# Fitting a nanobody to a helix and its neighbouring loops

The site on transcription elongation factor 1 homolog, a eukaryotic protein, posed a mixed chemical problem. One helix carried hydrophobic and acidic side chains close together, and the adjoining loops added further nonpolar and polar groups. A binder had to cover the oily surfaces without depriving the polar groups of partners.

Target sequence: MGKRKSSRKPQGSKKREPLETQFTCLFCNHPKAVTCKIDTTARIGYLKCKVCGQEWSHDTDALSEPIDVYSLWIDACEEVNKEN

Starting nanobody: QVQLVESGGGLVQPGGSLRLSCAASGSTGRVLISGWYRQAPGKQRELVAHINLLGITNYADSVKGRFTISRDNAKNTVYLQMNSLKPEDTAVYYCNEESLGPRGGGGGYYLLPPSWGQGTQVTVSS

This is the structural model for those sequences.
Amino acid sequence: MGKRKSSRKPQGSKKREPLETQFTCLFCNHPKAVTCKIDTTARIGYLKCKVCGQEWSHDTDALSEPIDVYSLWIDACEEVNKEN
Amino acid sequence: QVQLVESGGGLVQPGGSLRLSCAASGSTGRVLISGWYRQAPGKQRELVAHINLLGITNYADSVKGRFTISRDNAKNTVYLQMNSLKPEDTAVYYCNEESLGPRGGGGGYYLLPPSWGQGTQVTVSS
């Protein structure tokens, strides 16, 4: 089974803890300040910081989870930051 | 899997300076924020300074104007320059990172557990 992605991932991934929905804000550095949630019907992810008020949204797909919204936000922030 | 190694501590007189280093090794994922914390005897660990991947920094009020956090991405190293040291700065200093890592088989990302080194002692005494 060399290439079918049945890789050497043994049993460790089957009993996951609930995925996190709160994260550190990149603008105020406050832990657990950013909440990400997904409207699965609209397929839109939302992000809001309860401390500094940052808000952001992005399209999602059926496999998206709140941390994926956070990751997309980080990408967007880095792209803007690199403009000078 | 990630190891953080603090260095640069020591004994120094009041008014002196020290530069702490936090070198990261192993697979660190995508580093979001790095920080320095300290713990004095009989006290709880407290934040000293943060720097995130955008270069945004925060400092504890007690160290503003005296300490500077910086990062060298090429060396995966975070520094804390400590000037005008006071006896009240005596503590063990720890660094910490918050990172995103890919899960091992697909299905997105997850926060890596924070990693702490063994700390480096800073002693400020006359």

All structures and effects on binding were computed, and none was measured. Residues are numbered sequentially along each chain, not by an antibody scheme. Every mutation was made in the nanobody and compared with the current lead, the best design up to that point.

## CDR1 and CDR3 along the helix

In trial 1, L32K was predicted to weaken binding greatly. Leu32 in CDR1 had packed against the target's Tyr70 and Ile74, and with lysine no reliable complex emerged. A charge was probably costly to bury on this hydrophobic patch.

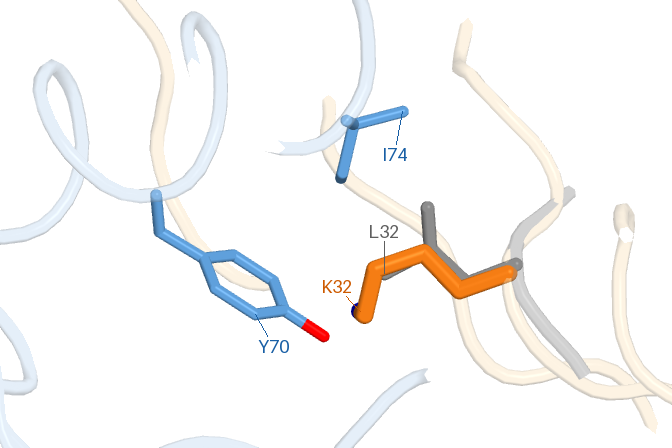
L32K beside target Tyr70 and Ile74, with the old side chain gray, the new one orange and target residues blue. Here and below, any dashes link polar atoms that lie close in one sampled model; the text goes by what most predictions agree on, which may be fewer bonds.

In trial 2, L111S made the nanobody bind about the same in the model. Leu111 in CDR3 had rested on target Glu20 and Phe23, whereas serine hydrogen-bonded to Glu20. Binder Leu100 also lost contact with target Ile67. The polar bond may have offset the lost packing, and the lead was unchanged.

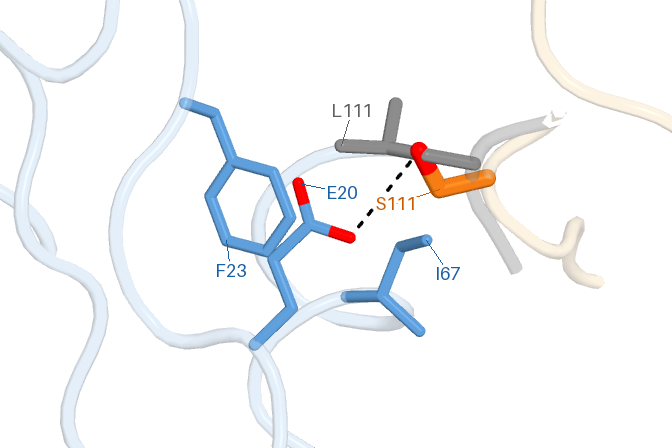
L111S with target Glu20, Phe23 and Ile67.

With Y109W, in trial 3, predicted binding stayed roughly where it was. Tryptophan kept the tyrosine's packing on target Ser71, hydrogen-bonded to it, and bonded through its backbone to target Asp68. Binder Arg30 also gained a hydrogen bond to Ser71. These additions brought no clear advantage, and tyrosine was retained.

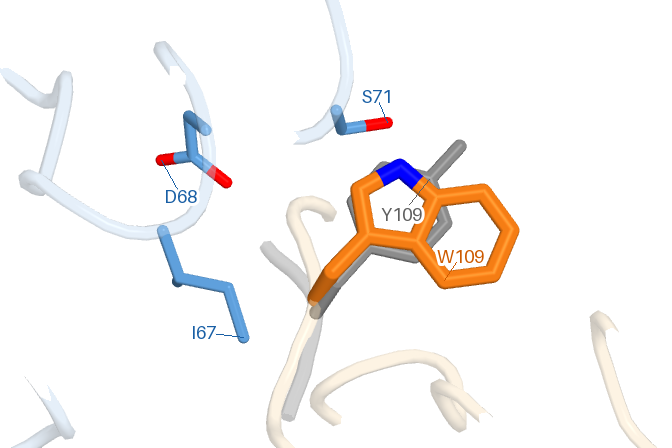
Y109W with target Ile67, Asp68 and Ser71.

## Packing across the three binding loops

The L54F/L100F variant of trial 4 was predicted to bind far more weakly than the current lead. Leu54 in CDR2 had sat among target Leu26, Cys77, Glu78 and Asn81, and Leu100 in CDR3 against target Ile67 and Ser71. The variant could not be placed with confidence. Either rigid ring may have crowded its site.

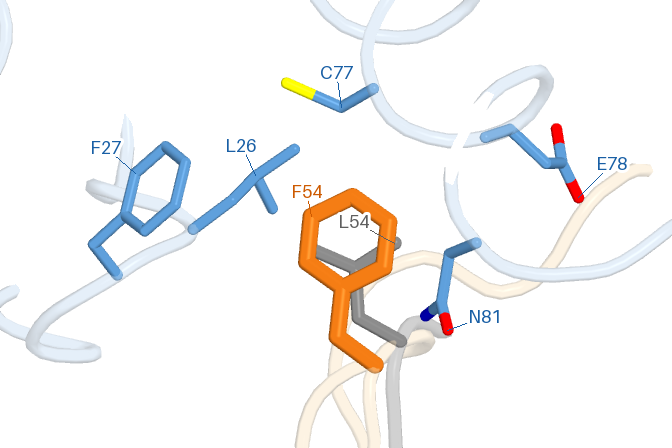
L54F among target Leu26, Phe27, Cys77, Glu78 and Asn81.

Trial 5, I33L, gave essentially no change in predicted binding. Both isomers packed against target Asn29, suggesting that the exact branching of this CDR1 side chain mattered little. Isoleucine stayed.

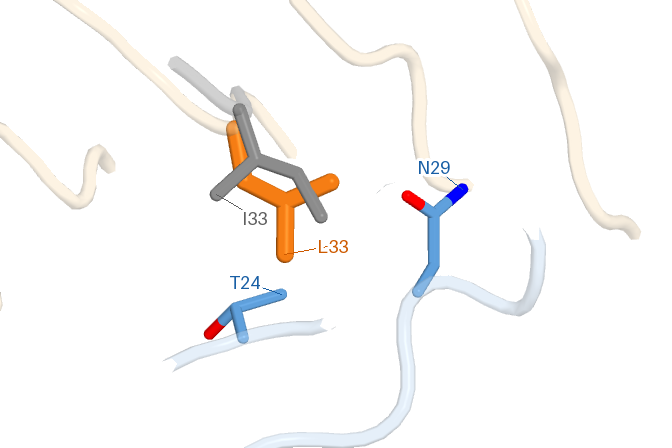
I33L near target Thr24 and Asn29.

In trial 6, G105Q/L111R weakened predicted binding. Gly105 in CDR3 had made no lasting target contact, while Leu111 had lain on target Glu20 and Phe23. The variant had no dependable binding geometry. Arginine may have been too large, or replacing glycine may have constrained the loop.

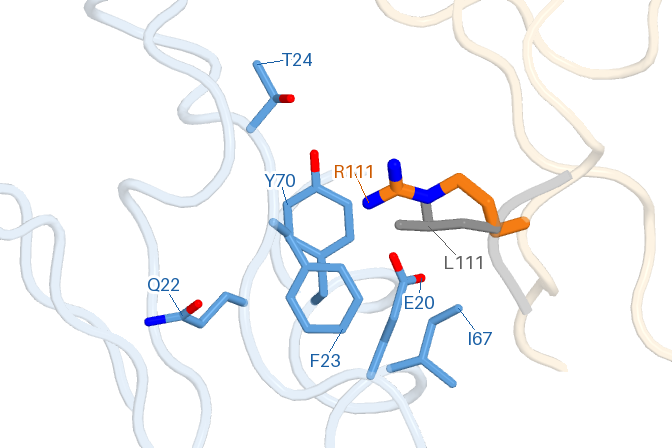
L111R near target Glu20, Phe23 and Thr24.

In trial 7, L32S/G104T made the nanobody bind worse in the model. Serine only grazed target Leu26 and Tyr70, giving up the leucine's packing on Tyr70 and Ile74. Position 104 made no steady contact with either side chain. Binder Leu53, Arg103 and Tyr109 gained contacts with target Ile74, Leu19 and Asp68, respectively, without rescuing the design. Together with L32K, this suggested a need for hydrophobic bulk at position 32.

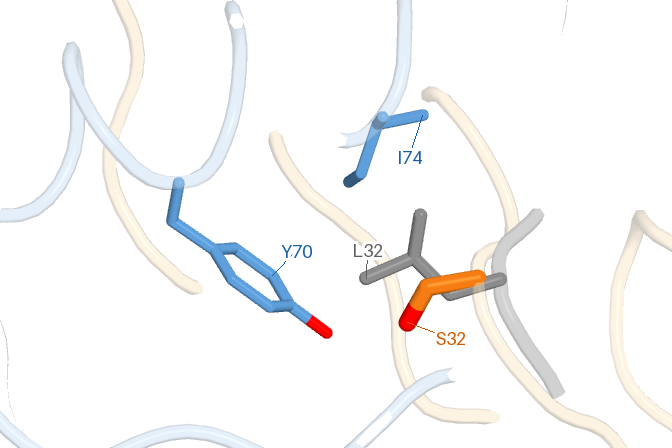
L32S beside target Tyr70 and Ile74.

With L53W/L100W/Y109L, in trial 8, predicted binding became much worse. Leu53 had packed on target Leu26 and Glu78, while Leu100 and Tyr109 had met the helix around Ser71. No credible complex remained. The bulky tryptophans may have obstructed the fit, although no single mutation could be blamed.

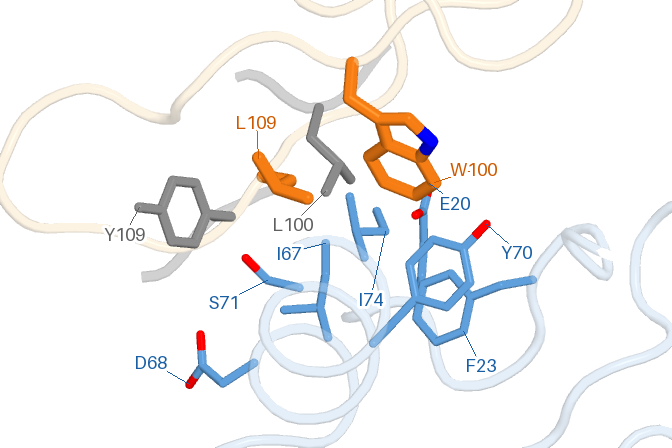
L100W/Y109L near target Ile67, Tyr70, Ser71 and Ile74.

## CDR2 and the loop around target Asn29

The I33S/N52T/L54G variant of trial 9 was predicted to be far weaker than the current lead. Ile33 had packed on target Asn29, Asn52 had hydrogen-bonded to Asn29 and the target's Leu26 backbone, and Leu54 had bridged that loop and the helix. The variant's placement was uncertain, plausibly because too much packing surface was removed at once.

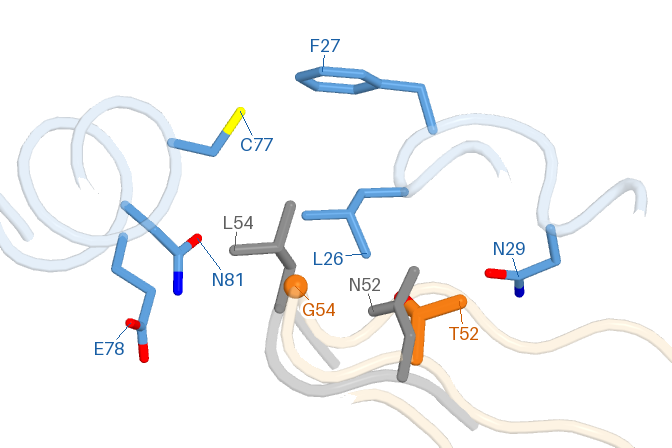
L54G/N52T laid onto the earlier design's pose, near target Leu26, Asn29, Cys77 and Glu78.

Trial 10, H50L, gave a much better predicted binder and became the current lead. Histidine and leucine alike only brushed target Asn29, so the contacts did not explain the gain. Leucine may have supported the nanobody's own binding loops better.

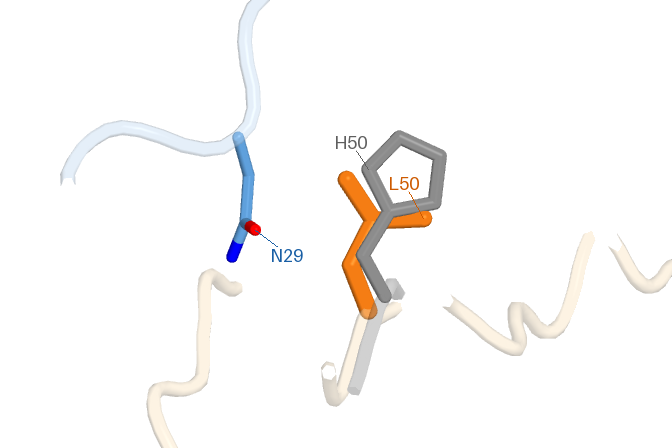
H50L beside target Asn29.

In trial 11, N52G/L100I/Y109V had little effect on predicted binding and was not kept. Glycine gave up the asparagine's hydrogen bonds to target Leu26 and Asn29. Ile100 held the leucine's contacts with target Ile67 and Tyr70 and added Ile74, while Val109 preserved packing on target Ile67 and Ser71. Binder Ile33 reached target Thr24, and Leu54 traded target Glu78 for Phe27. The added packing may have compensated for the missing bonds.

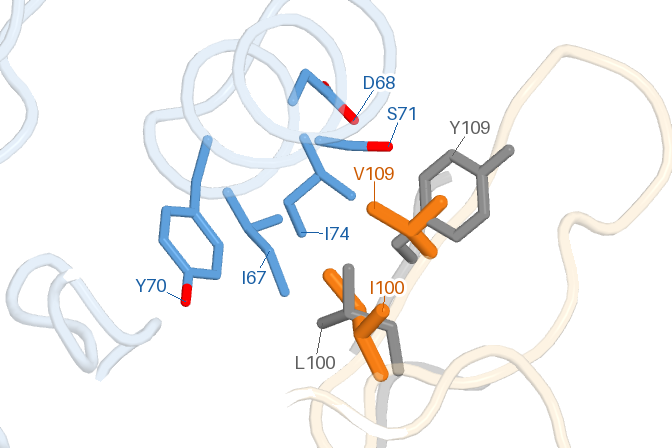
L100I/Y109V near target Ile67, Tyr70, Ser71 and Ile74.

## The acidic residues and their surroundings

In trial 12, R30W/L100V made the nanobody bind far worse in the model. Arg30 in CDR1 had packed on target Ile74 and formed salt bridges with Asp75 and Glu78, and Leu100 had touched target Ile67 and Tyr70. No trustworthy arrangement was found. Tryptophan could not replace the charge pairing, a likely cost, though the shorter valine may also have contributed.

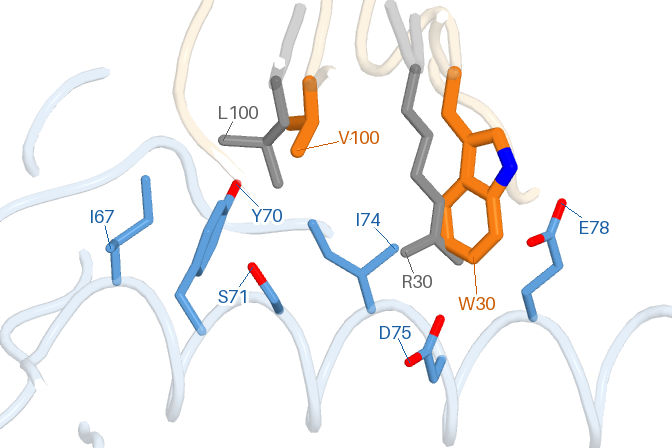
R30W/L100V along target Ile67, Tyr70, Ile74, Asp75 and Glu78.

With L50H/L111T, in trial 13, predicted binding fell sharply. Threonine retained packing on target Glu20 and Phe23 and added a hydrogen bond to Glu20, while the restored histidine again barely met target Asn29. Because H50L alone had helped so much, its reversal was the likelier cause.

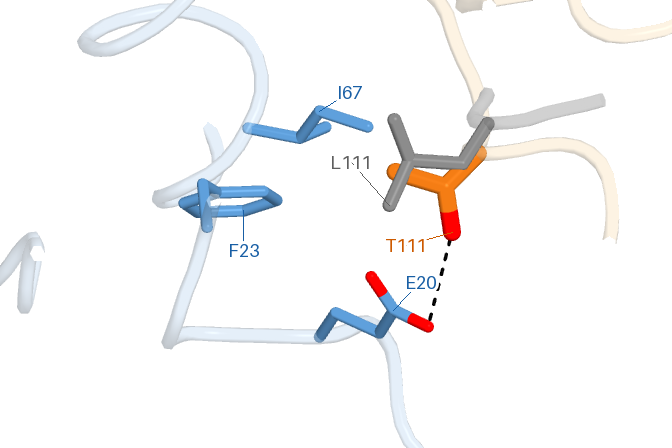
L111T with target Glu20, Phe23 and Ile67.

The L53I/P113E variant of trial 14 was a stronger predicted binder and became the current lead. Ile53 kept the leucine's contacts with target Leu26 and Glu78 and also reached Ile74, while binder Leu100 shifted from target Tyr70 to Ser71. Neither proline nor glutamate at 113 made steady target contact. Isoleucine's branching may have fitted the helix better, but an indirect effect of Glu113 remained possible.

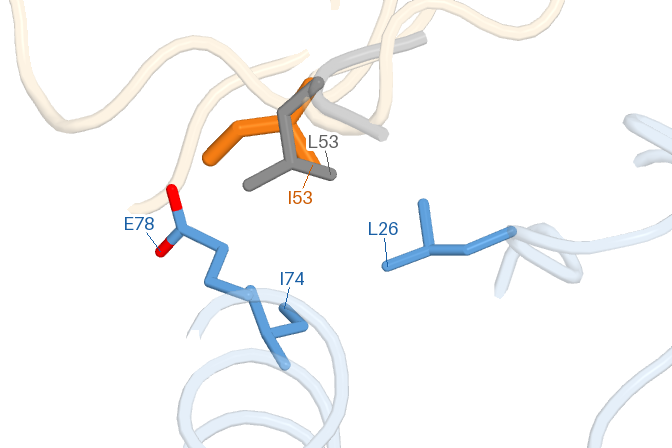
L53I among target Leu26, Ile74 and Glu78.

Trial 15, R103G/G107R/Y109E, gave a better predicted binder, and all three CDR3 mutations were carried forward. Arg107 formed a salt bridge with target Asp61, where glycine had made no steady contact. Glu109 replaced packing on target Ile67 and Ser71 with a hydrogen bond to Ser71, and position 103 still had no steady partner. New hydrogen bonds involving backbone groups linked binder Arg30, Leu54 and Gly108 to target Ser71, Asn81 and Asp68, respectively. This polar network apparently outweighed the lost packing, including that of binder Leu100, though no mutation was tested alone.

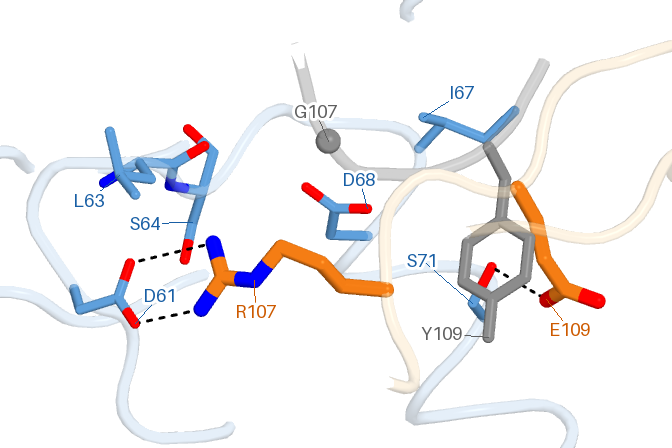
Y109E/G107R near target Asp61, Ile67, Asp68 and Ser71.

In trial 16, L54F/L111M greatly weakened predicted binding. Leu54 had packed on target Leu26, Cys77 and Glu78 and bonded through its backbone to Asn81, while Leu111 had covered target Glu20 and Phe23. No convincing complex was obtained. This second setback involving L54F suggested a space too tight for a ring, although another mutation accompanied it each time.

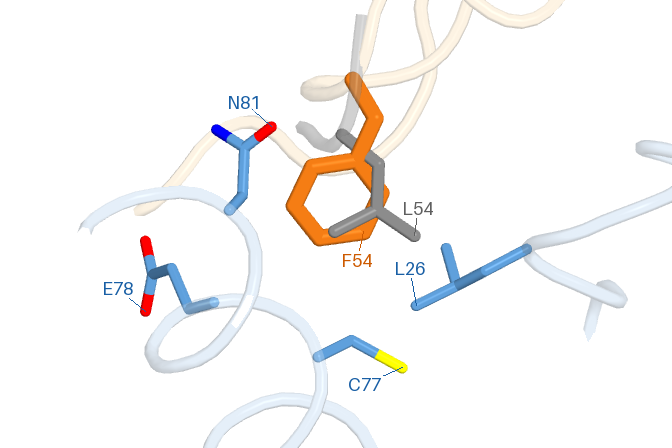
L54F among target Leu26, Cys77, Glu78 and Asn81.

## What the target wants from a binder

The best design carried H50L/L53I/R103G/G107R/Y109E/P113E. It had a confidently modelled interface and was predicted to bind far better than the starting nanobody.

Final sequence: QVQLVESGGGLVQPGGSLRLSCAASGSTGRVLISGWYRQAPGKQRELVALINILGITNYADSVKGRFTISRDNAKNTVYLQMNSLKPEDTAVYYCNEESLGPGGGGRGEYLLEPSWGQGTQVTVSS

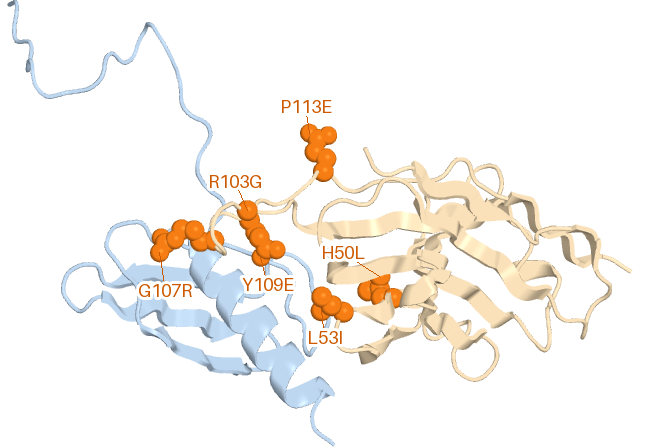
The final complex, with the target pale blue, the binder pale orange and side chains that differ from the start as orange spheres.

The predictions favored moderately sized aliphatic side chains at the centre of the binder's interface: Leu32 on target Tyr70 and Ile74, with Ile53 and Leu54 between target Leu26 and the helix. Leucine at binder position 50 gave the clearest single gain despite scarcely meeting the target.

Around this centre, the favored design paired binder Arg30 with target Asp75 and Glu78, Arg107 with Asp61, and Glu109 with Ser71. Binder Ile33, Asn52, Ile56 and Asn58 surrounded target Asn29, while Glu98 hydrogen-bonded to target Thr24. Binder positions 33, 109 and 111 tolerated some substitution, and Asn52 was replaceable in one combination.

The predictions argued against polar or charged side chains at binder position 32 and histidine at 50. Less certainly, since these changes came in combinations, they disfavored aromatic rings at 30, 53, 54 and 100.